# Two Helices Against a Greasy Face: Lessons from a VanZ-like Domain

K115 is the residue to notice first on this target. It is a positively charged lysine on a helix whose neighboring contact residues, L111, F112 and I119, are mostly greasy. A binder that settles here has to satisfy oil and charge side by side. The target is a VanZ-like domain-containing protein from Neisseriaceae, and the binder is a minibinder of two helices joined by an acid-rich loop.

Target sequence: MKFMKNKWFIFALMWFGLITYGLLRESSPDGVSLFPYFDKVAHFLLFFCQTWLLARAFLAAKMRVPYMSLWVVMLILAFGTECAQATLTTTRDADFWDGVADMFGASIALLFAQKASEIFTRQSDEKKA

Starting binder sequence: PPHAIPEIFSILFSGYKALDKVAKRVENNHDDDDDDDDVEKEVDAIMFSTLTRLISIVLKAAQ

Predicted structure:
Amino acid sequence: MKFMKNKWFIFALMWFGLITYGLLRESSPDGVSLFPYFDKVAHFLLFFCQTWLLARAFLAAKMRVPYMSLWVVMLILAFGTECAQATLTTTRDADFWDGVADMFGASIALLFAQKASEIFTRQSDEKKA
Amino acid sequence: PPHAIPEIFSILFSGYKALDKVAKRVENNHDDDDDDDDVEKEVDAIMFSTLTRLISIVLKAAQ
Repeated sequence: MKFMKNKWFIFALMWFGLITYGLLRESSPDGVSLFPYFDKVAHFLLFFCQTWLLARAFLAAKMRVPYMSLWVVMLILAFGTECAQATLTTTRDADFWDGVADMFGASIALLFAQKASEIFTRQSDEKKA
Repeated sequence: PPHAIPEIFSILFSGYKALDKVAKRVENNHDDDDDDDDVEKEVDAIMFSTLTRLISIVLKAAQ
């Protein structure tokens, strides 16, 4: 009933804070790369988890997952984080491939959410029958 | 490690296959004795495992 009190939505909000800190911290403090492609992996992982938590919050509230709306929201987030990195750091420029990694992670999470939605819907339909 | 990318794809594929396996079980098993909470917990456990394995790759590479 109350989507905002959903523990998955709360997790999604907490993860958003982690994205903000992690992206700004990695760009600002040292600019140290922990391994090859670390920033691409970090972008993928952060957006994968963010997108999953949001989608799962809809599933927990027994709502339809708005895949297109979530995809658009994540696109806006990807654009916003690129702008933030370019404007708030002196060591990192906007990187198109970071945006690609972001949207790849979001897209994969939506595929997982689609499969999870099928499982949950199948259970509900069987109970009605 | 220089092979992190293939390992990430392996973890993703494994997680998706695990979800597909659950979906097939639910489709093939129409038993009302299955609790909806149990199925939801199983899906959540699969996703948590997938995410923690992905995080573990990052942490191992950081050492």

In the starting model, binder helix 1 ran along the target's F44, F48, F112, K115 and I119. Helix 2 covered F48, W52 and F120, and reached F35 and F38 near its far end. Binder acids sat at the rim, with D20 facing K115, and E40 and D44 facing R56. All structures and changes in binding described here were computed, and none was tested in a laboratory.

## The edge near L34 and F35

The first step was P1S, a substitution in the loose stretch before helix 1. The P1S variant was predicted to be a stronger binder than the starting design, so S1 was carried forward. Neither proline nor serine held a steady contact with the target. Elsewhere, the binder's A62 came to rest on the target's L34, while D36 lost its salt bridge with K127. These small shifts do not clearly explain the gain.

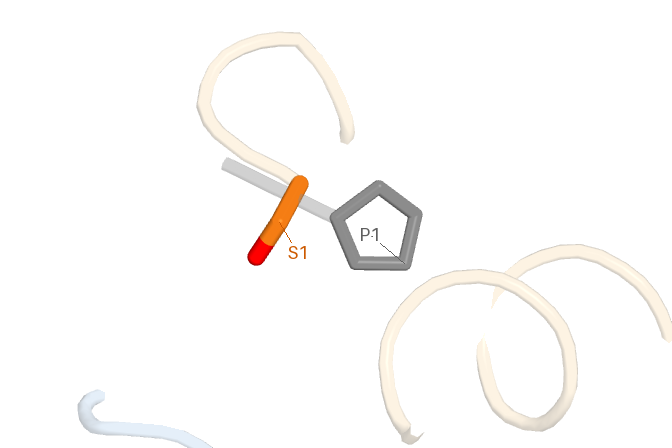
P1S at the start of the binder, with the old side chain in gray and the new one in orange; no target residue (these are drawn in blue) is close enough to appear. Dashes in these pictures mark polar contacts in a single prediction; the text goes by what most predictions agree on, which may be fewer bonds.

The next step, A4V, fell in the first turns of helix 1. Assuming the binder acquired A4V, the complex was modelled as more stable than the best design so far, and V4 was kept. A4 had made no steady contact, whereas V4 lay against the target's F35, which the binder's V58 also now touched. The likely reason is size: valine offers more greasy surface than alanine to an aromatic ring.

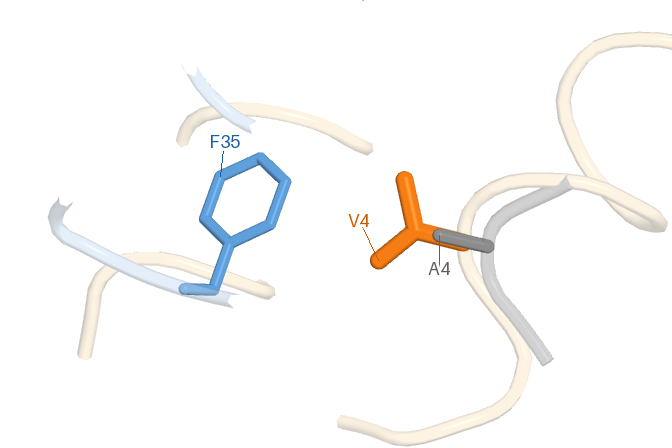
A4V beside the target's F35.

## The charged rim: R56, K115 and R122

A23D put an acid midway along helix 1. On the matter of A23D, predicted binding was essentially unaffected, so A23 stayed. Alanine had touched only the target's I119. Aspartate kept that contact and added salt bridges with K115 and R122, but it also came close to E118, another acid. Repulsion from E118 may have offset the new attractions.

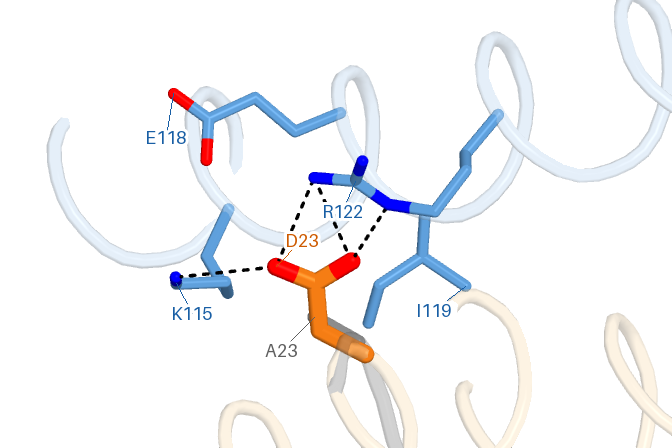
A23D among the target's K115, E118, I119 and R122.

E27R reversed a charge further along the same helix. For this binder, E27R was computed to be close to binding-neutral, and E27 was retained. In the best design so far, E27 had no steady contact. R27 did lie against the target's R122, but two positive charges repel, which may have cancelled the benefit of the added contact. L12 also lost its touch on I108.

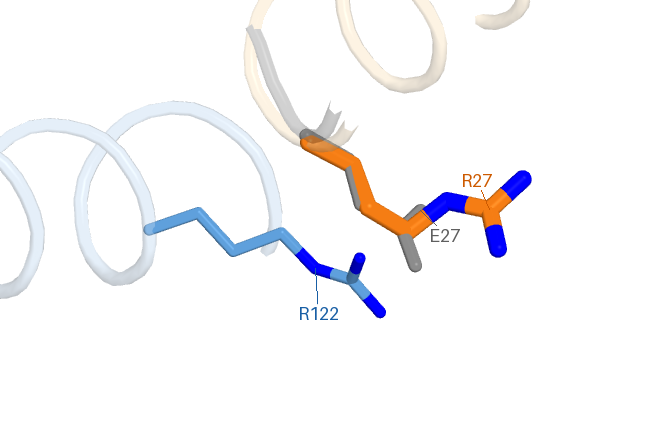
E27R beside the target's R122.

E40A removed an acid from helix 2. The E40A variant was predicted to be about as strong a binder as the best design so far, which remained unchanged. E40 had formed a salt bridge with the target's R56 and rested on F120; A40 kept only the F120 contact. The binder's D44 still paired with R56, which may be why losing one acid cost so little.

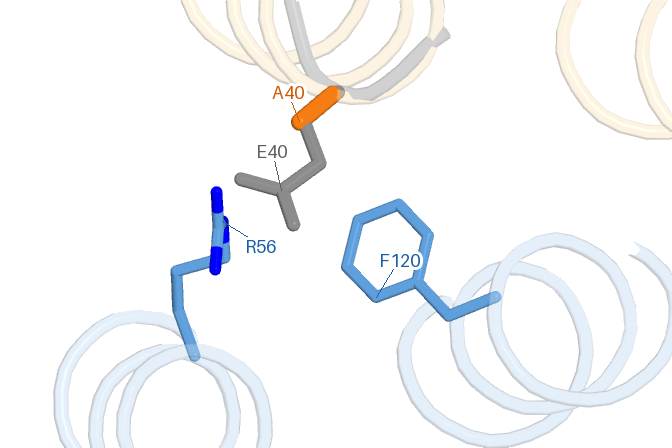
E40A near the target's R56 and F120.

The next step combined F9Y + D20A + E40V, two substitutions in helix 1 and one in helix 2. Assuming the binder acquired all three, the complex was modelled as about as stable as before, and none was adopted. Y9 lost the steady contact F9 had made with the target's F104. A20 lost the salt bridge to K115, and V40 lost the one to R56 while staying on F120. Greasy V40 may suit F120 well enough to offset some of this, but the separate effects cannot be untangled.

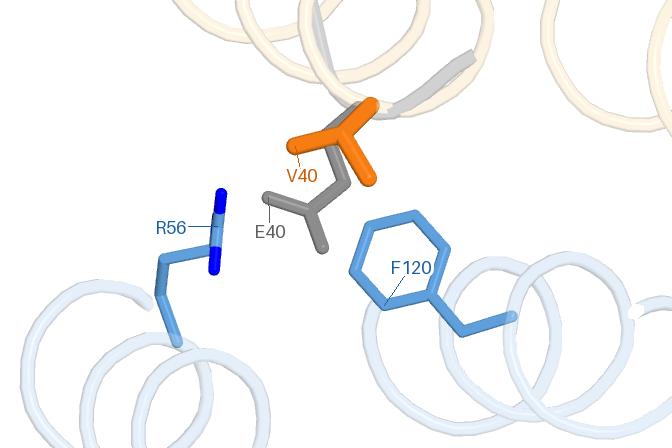
E40V near the target's R56 and F120.

D20E kept the negative charge on helix 1 but lengthened the side chain. On the matter of D20E, predicted binding was largely unaffected, and D20 stayed in place. D20 had packed against K115 and formed a salt bridge with it, while E20 made only marginal contact. Charge alone evidently did not preserve the pairing, yet its loss carried little predicted cost, perhaps because this bond at the rim contributed little overall.

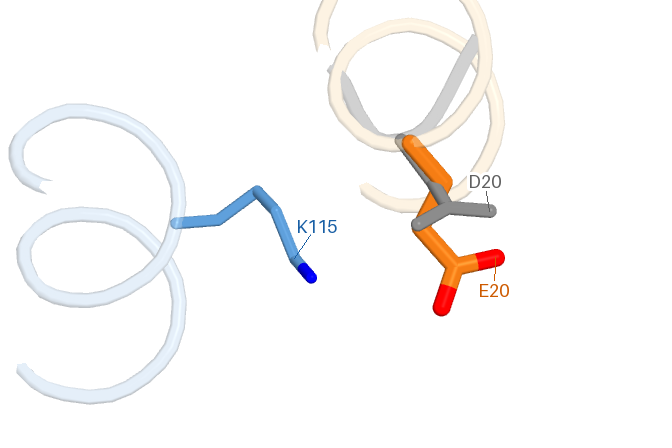
D20E beside the target's K115.

## The aromatic core and its borders

Y16H + D35E + M47R changed both helices and the loop between them. For this binder, the trio was predicted to hinder binding severely, and all three were dropped. Y16 had covered the target's L111, F112 and K115, and M47 had sat among F48, W52 and F112; D35 only grazed Q123. The model gave no reliable placement for the variant, so its new contacts cannot be read. A plausible culprit is M47R, which would bring a charge into an aromatic pocket, but the substitutions were not separated.

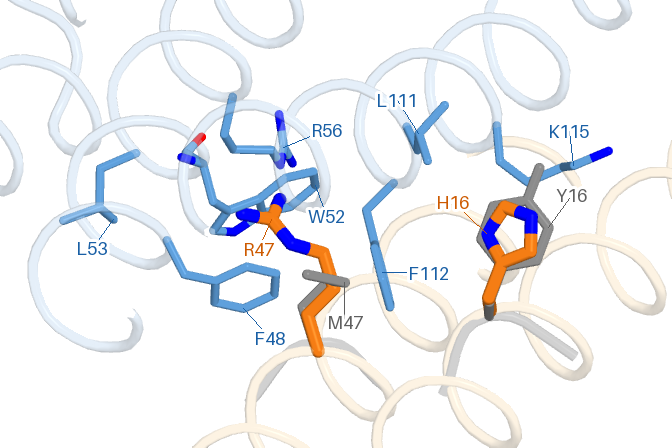
Y16H and M47R laid onto the earlier design's pose, near the target's F48, W52, L53, R56, L111, F112 and K115.

A23D then returned in company, as A23D + D34A + L54M, spanning helix 1, the loop and helix 2. The variant was predicted to be a stronger binder than the best design so far, and all three substitutions were carried forward. D23 again bridged K115 and R122 near E118. A34 grazed Q123 just as D34 had, and M54 kept leucine's contacts with L45 and F48. Some contacts were lost, including I8 with V41 and L12 with I108. A23D alone had been about neutral on this same background, so the gain depended on one or both partners, or on the combination; the contacts do not say which.

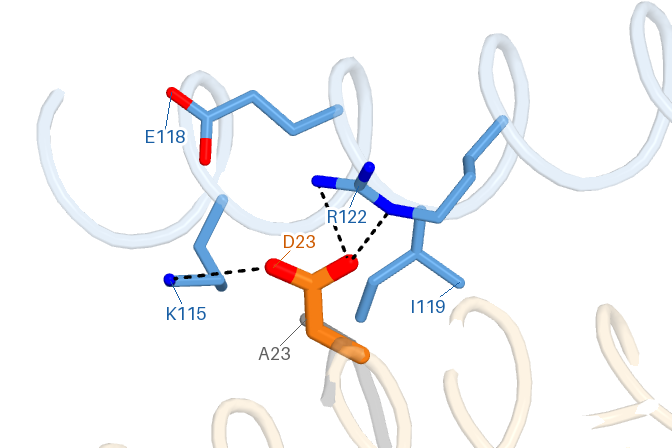
A23D among the target's K115, E118, I119 and R122, in the combined variant.

L12Y + V26K + E40L followed, with two substitutions in helix 1 and one in helix 2. Assuming the binder acquired them, the complex was modelled as far less stable, and the best design so far was left alone. L12 had nestled against the target's F44, F48 and F112; Y12 kept F112 and reached I108 but left the other two rings. K26 lost V26's packing on R122 and only grazed Q123, and L40 gave up the salt bridge with R56. Placing a polar hydroxyl in a greasy site and a lysine near an arginine are both reasonable suspects, though neither was tested alone.

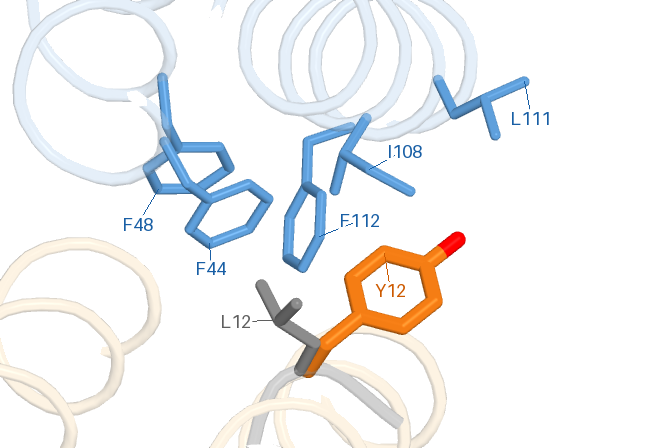
L12Y near the target's F44, F48, I108, L111 and F112.

G15A + V58I + A62F added bulk at three places, one in helix 1 and two near the end of helix 2. On the matter of this trio, predicted binding suffered, and the smaller residues stayed. A15 settled more firmly on the target's F112 than G15 had. I58 kept F38, lost F35 and gained V41 and L45, while F62 remained on L34. With more contacts gained than lost, the contact list does not explain the decline.

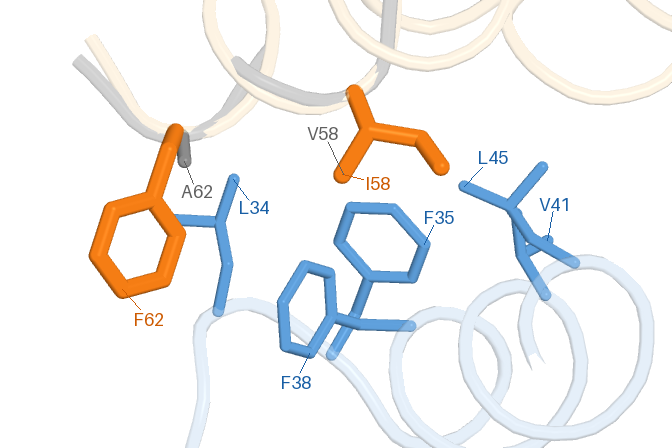
V58I and A62F near the target's L34, F35, F38, V41 and L45.

## Along the middle of both helices

I55V trimmed a greasy residue on helix 2. For this binder, I55V was predicted to be nearly binding-neutral, and I55 was kept. Neither side chain had a steady contact with the target, so a small change in size had little to act on there.

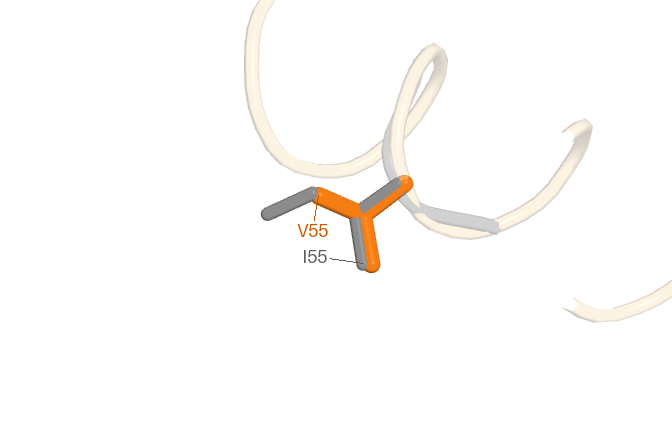
I55V on helix 2, with no target residue close enough to be drawn.

N29D + V39I + L51H touched the loop and two positions on helix 2. The variant was predicted to bind about as well as the best design so far, which stood. Position 29 made no steady contact either way, and I39 rested on the target's Q123. H51 kept L51's contacts with F48 and C49 and added W52. Histidine's aromatic ring may be what let it remain among these neighbors.

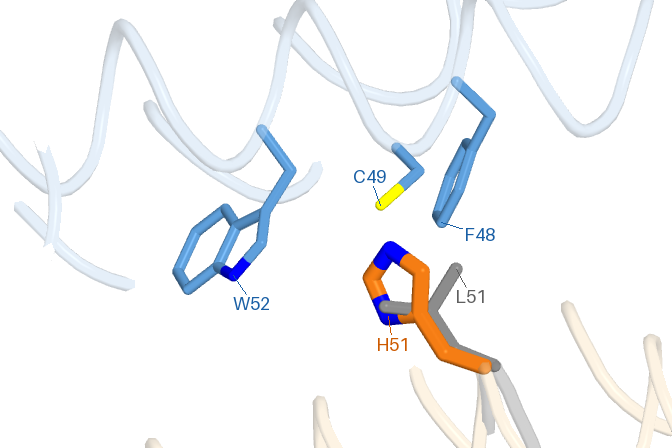
L51H near the target's F48, C49 and W52.

Y16W exchanged one large aromatic for another on helix 1. Assuming the binder acquired Y16W, the complex was modelled as about as stable as before, and Y16 stayed. Both side chains covered the target's F112 and K115, and W16 also touched L111. Their shared aromatic character probably explains the similar result.

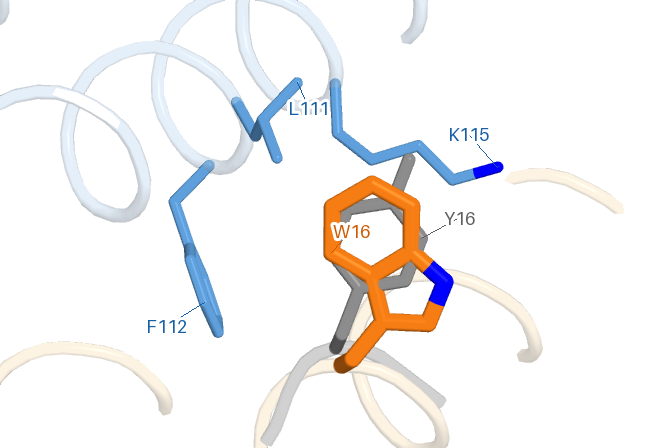
Y16W near the target's L111, F112 and K115.

L19F + N29H + L51F enlarged greasy positions on both helices and changed the loop. On the matter of this trio, predicted binding was roughly unaffected, and none was adopted. F19 kept F112 and K115 and exchanged I119 for W52 and A116. F51 held F48 and C49 while adding W15 and L45, and H29 touched nothing steadily. The greasy character of positions 19 and 51 was preserved, which may account for the small net change.

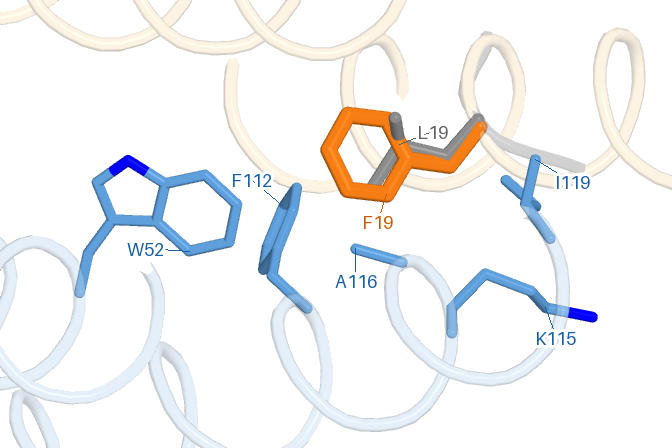
L19F near the target's W52, F112, K115, A116 and I119.

V22I lengthened a greasy side chain on helix 1. For this binder, V22I was computed to be about binding-neutral, leaving V22 in place. Both residues packed against the target's I119, so the extra bulk seems to have found little new to hold.

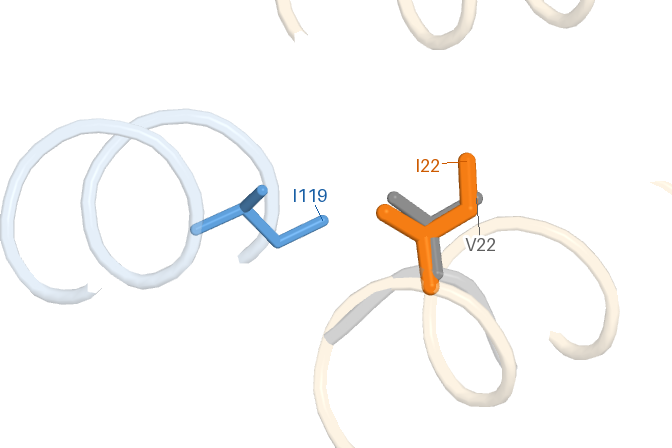
V22I beside the target's I119.

L19I + V26N + D44E altered two positions on helix 1 and one on helix 2. The variant was predicted to be a weaker binder than the best design so far, and all three were set aside. I19 kept F112 and K115 but lost I119. N26 gained a hydrogen bond to Q123 but gave up V26's packing on R122, while E44 preserved the salt bridge with R56. Lost greasy contact is a possible reason, though the share of each substitution is unknown.

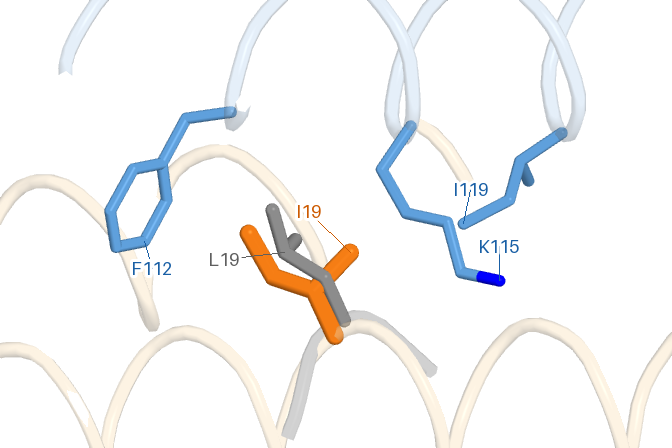
L19I near the target's F112, K115 and I119.

The best design overall therefore carried P1S, A4V, A23D, D34A and L54M, and was predicted to bind far better than the starting binder.

Best binder sequence: SPHVIPEIFSILFSGYKALDKVDKRVENNHDDDADDDDVEKEVDAIMFSTLTRMISIVLKAAQ

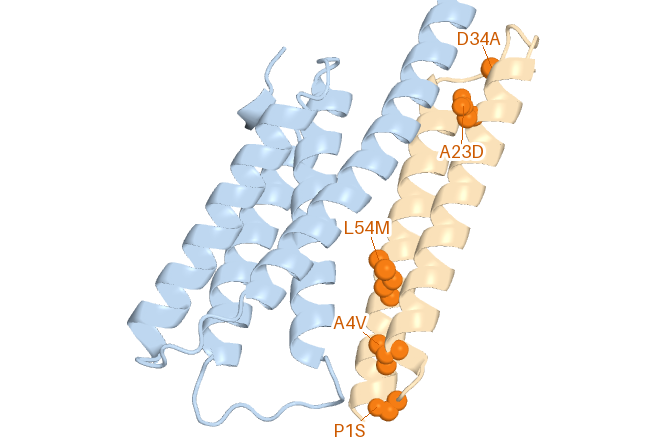
The whole complex, with the target in pale blue, the binder in pale orange and the side chains that differ from the start shown as orange spheres.

## What this target wants from a binder

The predictions favor a greasy core. Binder positions 12, 47, 51 and 54 meet the target's F44, L45, F48, W52 and F112, and L12, M47, L51 and M54 serve them well. Position 51 also appeared as histidine or phenylalanine in neutral combinations. Arginine at 47 and tyrosine at 12 are best avoided, with the caution that each was tried only alongside other substitutions.

Position 16 wants a large aromatic to cover F112 and K115, and tyrosine and tryptophan look interchangeable. Position 22 wants a medium greasy residue against I119, and position 4 favors valine over alanine beside F35. At 26, valine is the safer choice, since lysine and asparagine each appeared in weakened combinations.

At the rim, acids suit K115, R122 and R56, but no single salt bridge proved decisive. Positions 20, 27 and 40 tolerated changes to their acids, and D23 was part of a gain only in company. New charge pairs are worth checking for nearby like charges such as E118. Finally, more contact is not always better: added bulk at 15, 58 and 62 together was predicted to weaken binding.